Our target was an ead/Ea22-like family protein from Streptomyces. The site was a patch of strands and neighbouring loops, where exposed aromatic and aliphatic side chains lay among polar and acidic ones.

Here is the target sequence: MTDTTGAAELREAAALLREAASHATPGPWRTHDTWLDSGGHTATVLTDRPDIKDTDLVAWLPTMSNAPWDETRNAWRNAGWMALMDPSVGLALADWLERAAVNAAVLTWPNDVVEGALAVARQVLSTTTGQQCPECGDTGACNGGPCPLGTG

And here is the starting design, an 89-residue minibinder: DEMLVMKAGHYAMELAGVALDLMKGSKIAKEFAKKVKKLKKKLKTSKDKKAVIKSSIKLQKKYLKKSDLKDRSISTLNNNLDAILAMIN

Predicted structure:
């Protein structure tokens, strides 16, 4: 038995993914190339819903396409990555990490699938996500939006 | 700084276009579009571009409140409007 703490890391990463996904706009997401009336266009990430009235704006990635300068060369590609890695993908990853944690806890020999899952888990855990609201600690004052106790 | 003000103006007009696209087909969108067009002209000719940008932000927030957009969309747009305002303060 080489490392039962590997199972703990896998479960912790899965929990982080589930927590993050539970607060995000539900997927699936898609990119949208928004054409502006005055010419030019910009990149957005929208929810992918059958009924257009149910569509949410997830993110806007400015392109400055009508400006004399260009600061956001990769806006469309970044929007594509965001849409690809939406919360539904995050939940599937969490399921995989949980299954890998079960195997890590019971196996007595090295397992390449567990090692691969552990590499993903460690990247997830090394990622700085938004913590609790720094003003109220998510005690309900902001309810996931701009915090009335903060500067925002 | 003049560069930040010019960028904020472009961001504000681009963001108004995103909001209009989301509102497409609504009665309020036609009224909003007319006012945005007027502010675009003002932004080109005004000596006080900060004032026009601030007026645009205020106008956009007003029409977001009147809109049938979902709360998440309104929140996202408002957060970006606040970020643009921060560029010129």
């Amino acid at each position: 038995m080489t490392d039962t703490t590997g199972a703990a890391e896998l479960r912790e990463a899965a929990a982080l993914l589930r927590e993050a996904a539970s607060h995000a706009t539900p997927g699936p997401w898609r990119t949208h190339d928004t054409w502006l009336d005055s010419g030019g266009h910009t990149a957005t990430v929208l929810t992918d819903r059958p009924d257009i009235k149910d569509t949410d704006l997830v993110a806007w990635l400015p392109t400055m396409s009508n400006a004399p300068w260009d600061e956001t060369r990769n806006a469309w590609r970044n929007a594509g990555w965001m849409a690809l890695m939406d919360p539904s993908v995050g939940l599937a990853l969490a399921d995989w990490l949980e299954r890998a944690a079960v195997n890590a806890a019971v196996l007595t020999w090295p397992n390449d699938v567990v090692e691969g899952a552990l590499a993903v888990a460690r990247q997830v855990l090394s990622t700085t996500t938004g913590q609790q609201c720094p003003e109220c600690g998510d005690t309900g004052a902001c309810n996931g939006g701009p915090c009335p106790l903060g500067t925002g | 700084d003049e560069m930040l003000v010019m960028k904020a103006g472009h961001y504000a007009m681009e963001l108004a276009g995103v909001a209009l696209d989301l509102m497409k087909g609504s009665k309020i969108a036609k009224e909003f579009a007319k006012k945005v067009k007027k502010l675009k002209k003002k932004l080109k000719t005004s000596k006080d571009k900060k004032a026009v940008i601030k007026s645009s932000i205020k106008l956009q927030k007003k029409y977001l409140k009147k809109s049938d957009l979902k709360d998440r969309s309104i929140s996202t747009l408002n957060n970006n409007l606040d970020a643009i305002l921060a560029m010129i303060n």

Every structure and binding effect here was computed, and none was measured.

At the outset, the binder's first helix ran across target Trp69, Met64 and Trp60, while its fourth helix and the preceding loop met target Asp54, Asp56 and Leu57. Each trial was compared with the parent, meaning the best design up to that point.

## Trial 1: His10Met

His10Met was predicted to be neutral for binding, relative to the parent. In the binder's first helix, histidine had rested against target Met64, Ala67 and Trp69. Methionine kept only Met64, and binder Arg72 lost its salt bridge to target Asp56. Those contacts apparently added little.

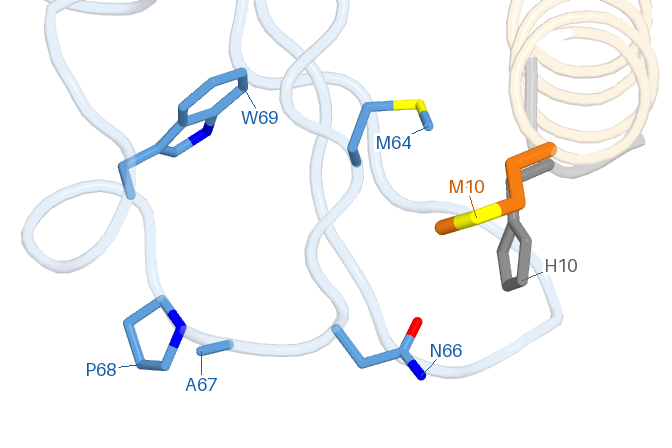
His10Met, with the old side chain in gray, the new in orange, and target residues including Met64, Ala67 and Trp69 in blue. These views use one predicted model apiece and draw its polar contacts as dashes; the text goes by what most predictions agree on, which may be fewer bonds.

## Trial 2: Lys7Leu

The predicted affinity with Lys7Leu roughly equalled the parent's. One turn earlier in that helix, lysine had touched target Met64 and Trp69 and paired with Glu71. Leucine touched Met64 alone. Exposed salt bridges compete with water, which may explain why this one seemed dispensable.

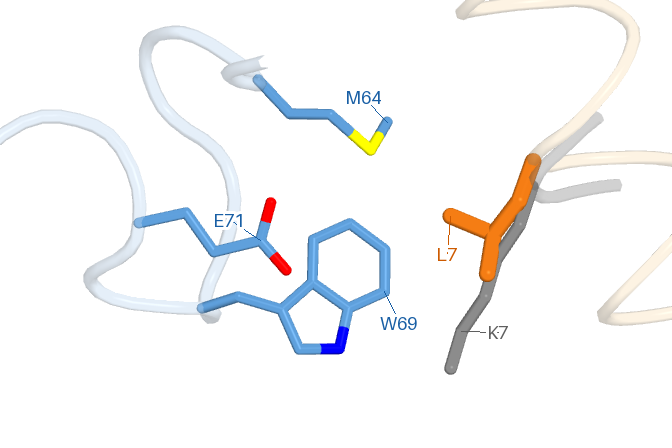
Lys7Leu beside target Met64, Trp69 and Glu71.

## Trial 3: Lys7Arg/Ser73Ala

With Lys7Arg/Ser73Ala, modelled binding weakened, and the binder could not be placed reliably. Arginine preserved the charge that had faced target Glu71, whereas alanine removed a fourth-helix hydroxyl that had hydrogen-bonded to the backbone of target Leu57. That loss was a plausible cause, but neither substitution was tested alone.

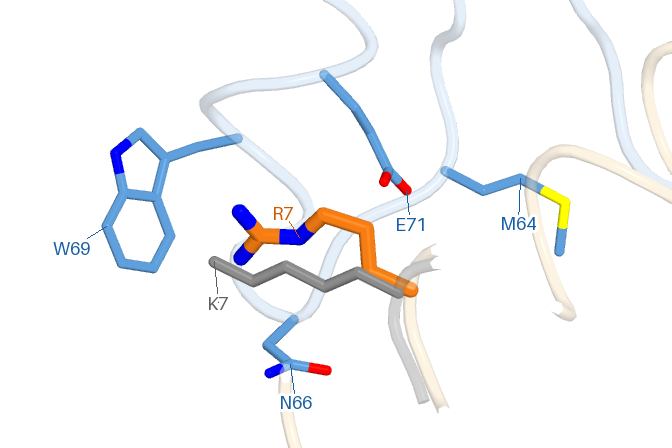
Lys7Arg near target Met64, Trp69 and Glu71.

## Trial 4: Leu15Met

Leu15Met was expected to be strongly detrimental to binding, compared with the parent. This first-helix leucine had sat against target Trp60, and the variant had no convincing bound arrangement. Both side chains are hydrophobic, so perhaps the aromatic ring needed leucine's branched, less flexible shape.

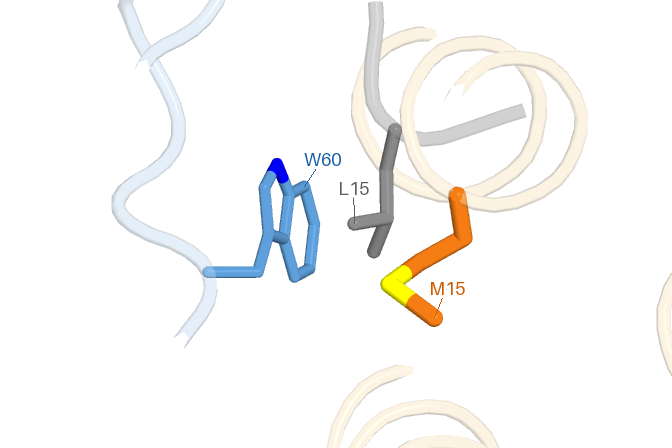
Leu15Met next to target Trp60.

## Trial 5: His10Arg/Leu77Ser

The computed affinity with His10Arg/Leu77Ser trailed far behind the parent's, leaving the new contacts uncertain. Arginine introduced a charge where histidine had met target Met64 and Trp69. In the fourth helix, a small polar serine replaced a leucine that had covered target Leu57. Either could have disrupted hydrophobic packing.

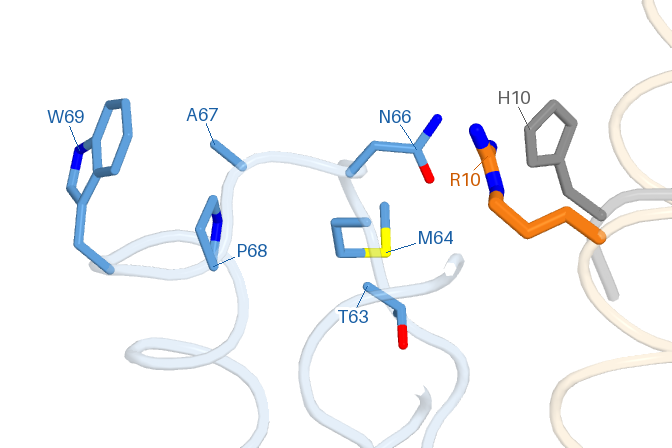
His10Arg by the target loop containing Met64, Ala67 and Trp69.

## Trial 6: Asp21Leu

With Asp21Leu, predicted binding weakened sharply. From the first helix, aspartate had hydrogen-bonded to target His32 and leaned on Thr34. No trustworthy complex emerged, but a leucine side chain cannot make that bond, suggesting that this edge of the site needed a polar partner.

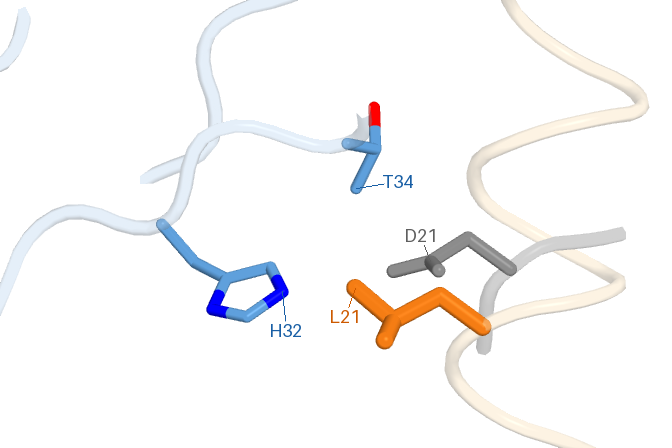
Asp21Leu with target His32 and Thr34.

## Trial 7: Thr76Val

Thr76Val was predicted to benefit binding, relative to the parent. In the fourth helix, threonine had both touched target Leu57 and hydrogen-bonded to its backbone. Valine gave up the bond and kept the packing. Elsewhere, binder Glu14 gained packing against target Met64, and binder Lys40 lost a hydrogen bond to target Ser38.

Why might that trade pay? Valine has nearly threonine's shape, with a methyl in place of the hydroxyl, so it probably cost less to bury beside a leucine. This design became the parent.

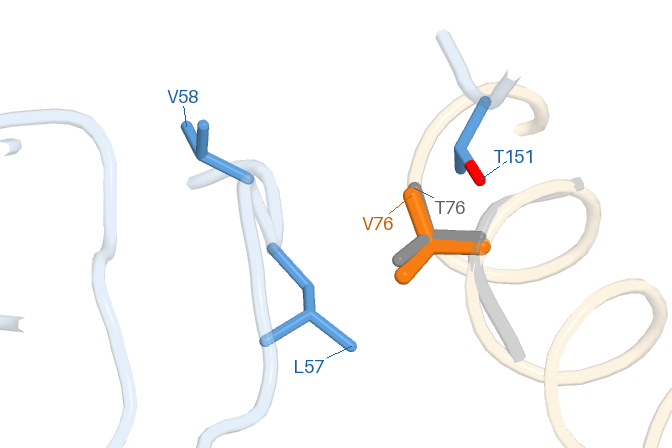
Thr76Val alongside target Leu57 and Val58.

## Trial 8: His10Val

The modelled affinity with His10Val about matched that of the new parent. Like methionine before it, valine retained target Met64 and let go of Ala67 and Trp69. Binder Glu14 also lost its hydrogen bond to target Trp60 and its packing against Met64. Again, histidine seemed to offer nothing essential.

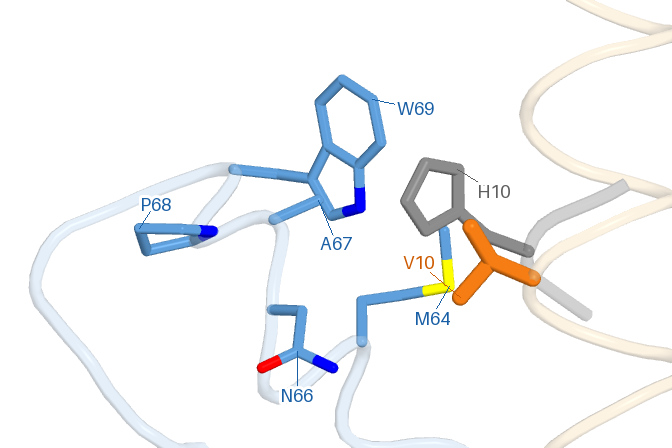
His10Val near target Met64, Ala67 and Trp69.

## Trial 9: Val18Ile/Leu22Ile

With Val18Ile/Leu22Ile, computed binding fell steeply, and the binder's position became uncertain. In the parent's first helix, Val18 had fitted against target Thr44 and Trp60, and binder Leu22 against target Leu57. One substitution added bulk and the other moved a branch point. The fit may have been too snug for such changes, though their effects could not be separated.

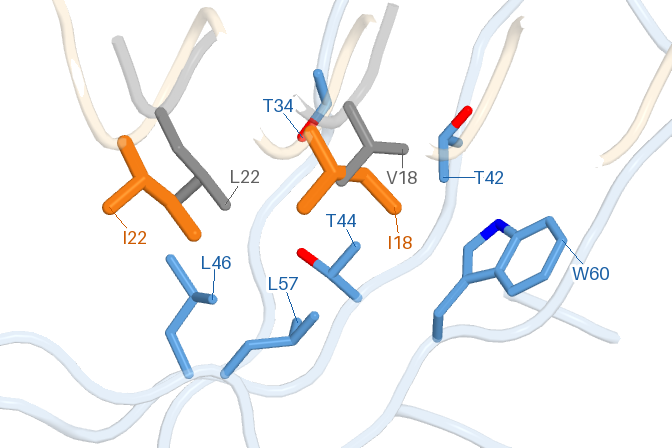
Val18Ile/Leu22Ile facing target Thr44, Leu57 and Trp60.

## Trial 10: Lys70Arg

Lys70Arg was expected to be beneficial for binding, compared with the parent. From the loop before the fourth helix, lysine had touched target Asp54 and Asp56. Arginine kept both, reached target Thr55 and formed a salt bridge with Asp56. Its broad guanidinium group probably suited that carboxylate better. Binder Arg72 lost its own bridge to the same aspartate, and binder Glu14 its packing against target Met64. Lys70Arg was carried forward with Thr76Val.

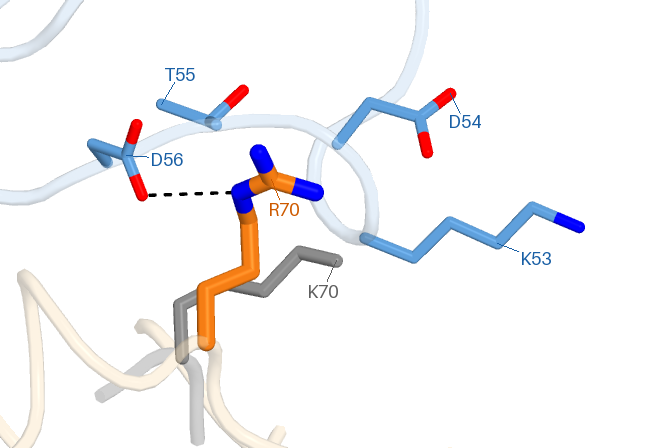
Lys70Arg beside target Asp54, Thr55 and Asp56.

## Trial 11: Arg70His

The predicted affinity with Arg70His trailed the parent's. Histidine still touched target Asp54 and Asp56, but lost Thr55 and exchanged the salt bridge for a hydrogen bond. Being shorter and mostly uncharged, it was presumably a poorer partner for this acidic patch. A new hydrogen bond from binder Tyr11 to target Glu71 did not make up the difference.

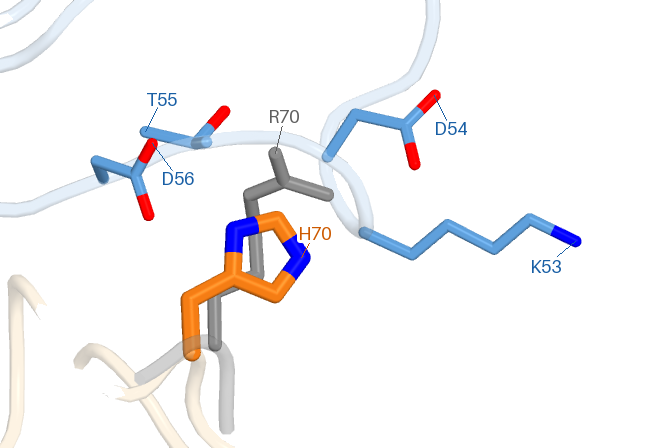
Arg70His with target Asp54, Thr55 and Asp56.

## Trial 12: Ser73Met

With Ser73Met, modelled binding weakened greatly, and no dependable complex was found. As with alanine earlier, the hydroxyl that had bonded to the backbone of target Leu57 was gone, this time with no accompanying substitution. Both results were consistent with that bond mattering, and methionine's bulk may have added crowding.

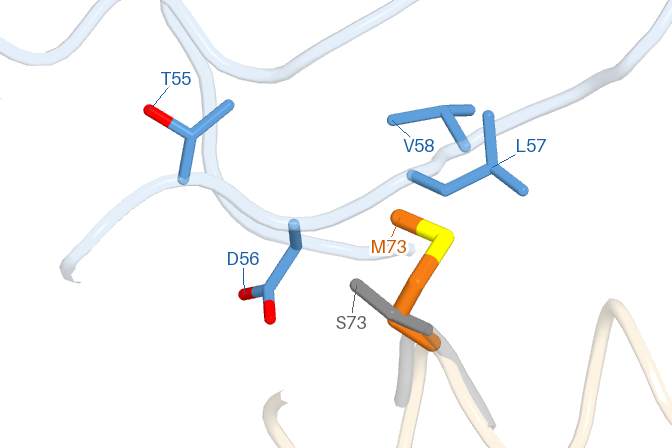
Ser73Met, laid onto the parent's pose, near target Asp56, Leu57 and Val58.

## Trial 13: His10Tyr/Asp71Pro

His10Tyr/Asp71Pro was predicted to be beneficial for binding, relative to the parent. In that parent, histidine had touched target Met64 and Ser65. Tyrosine instead lay along target Asn66, Ala67, Pro68 and Trp69, where proline and tryptophan offered good surfaces for an aromatic ring.

Binder position 71 made no lasting target contact before or after, but it began the fourth helix, a place where proline can steady the backbone. Either substitution could therefore have helped, and both passed into the parent.

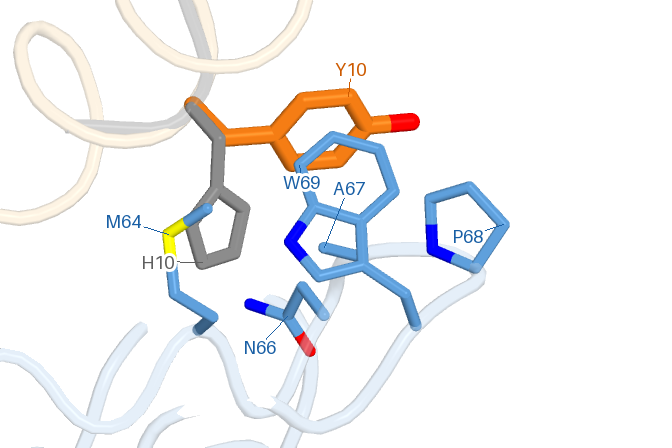
His10Tyr, with the old binder laid onto the new pose, beside target Asn66, Ala67, Pro68 and Trp69.

## Trial 14: Leu77Met

The computed affinity with Leu77Met was about equal to the parent's. Methionine preserved leucine's contact with target Leu57, although binder Arg72 lost a hydrogen bond to target Thr25. The same exchange had been very costly at binder position 15, so this spot seemed less demanding about shape. The parent kept its leucine.

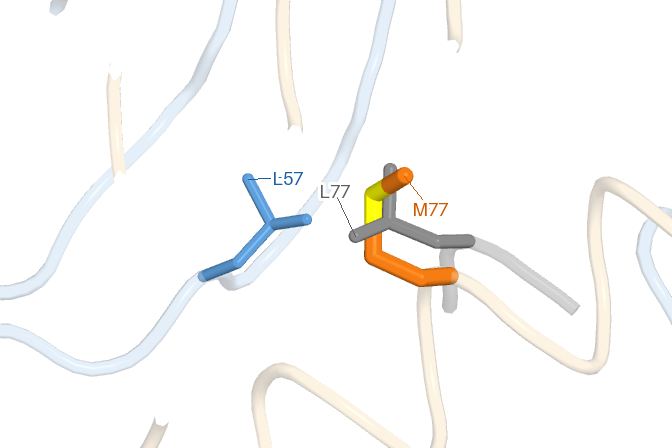
Leu77Met next to target Leu57.

## Trial 15: Leu22Val/Arg70Tyr

With Leu22Val/Arg70Tyr, predicted binding dropped a long way, and the new contacts could not be assigned. Binder Leu22 had reached target Ile52 and Leu57, which a shorter valine might miss. Tyrosine lacked the charge for arginine's salt bridge to target Asp56. Either loss, or both, could have been responsible.

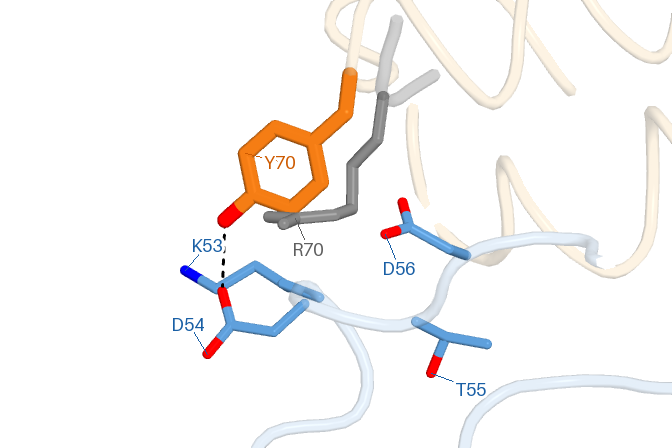
Arg70Tyr near target Asp54, Thr55 and Asp56.

## The resulting design

The best design came from trial 13 and carried His10Tyr/Lys70Arg/Asp71Pro/Thr76Val. It was predicted to bind far better than the starting design, with a confidently modelled interface.

Here is its sequence: DEMLVMKAGYYAMELAGVALDLMKGSKIAKEFAKKVKKLKKKLKTSKDKKAVIKSSIKLQKKYLKKSDLRPRSISVLNNNLDAILAMIN

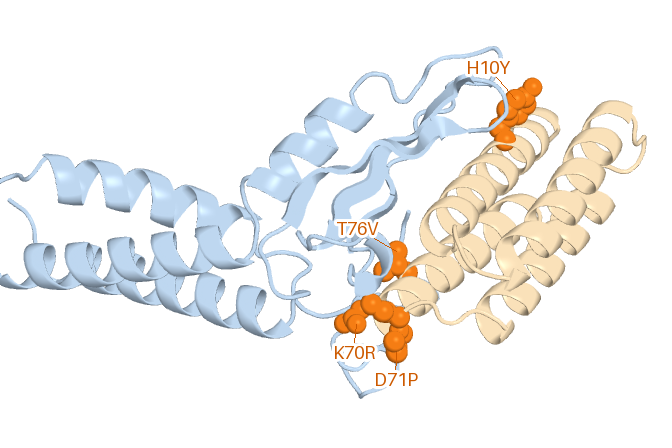
The whole final complex, with the target in pale blue, the binder in pale orange and the side chains changed from the start as orange spheres.

So what did this target want from a binder? The predictions favored a closely fitted hydrophobic centre, with binder Leu15 and Val18 on target Trp60, and binder Leu22, Val76 and Leu77 around target Leu57. Binder Tyr11 and Glu14 also lay against target Trp60, with the glutamate hydrogen-bonding to target Thr42 and nearby backbone, though neither was varied.

Around that centre, they favored specific polar partners: binder Asp21 for target His32, a small serine at binder position 73 for the backbone of target Leu57, and binder Arg70 for target Asp56. Binder Tyr10 on the target loop was favored together with Pro71 in the binder's fourth helix.

The binder had some latitude at positions 7, 10 and 77. But the predictions argued against a hydrophobic residue at 21, bulk at 73, losing the positive charge at 70, or reshaping the side chains in the first helix's hydrophobic centre, where even conservative substitutions proved costly.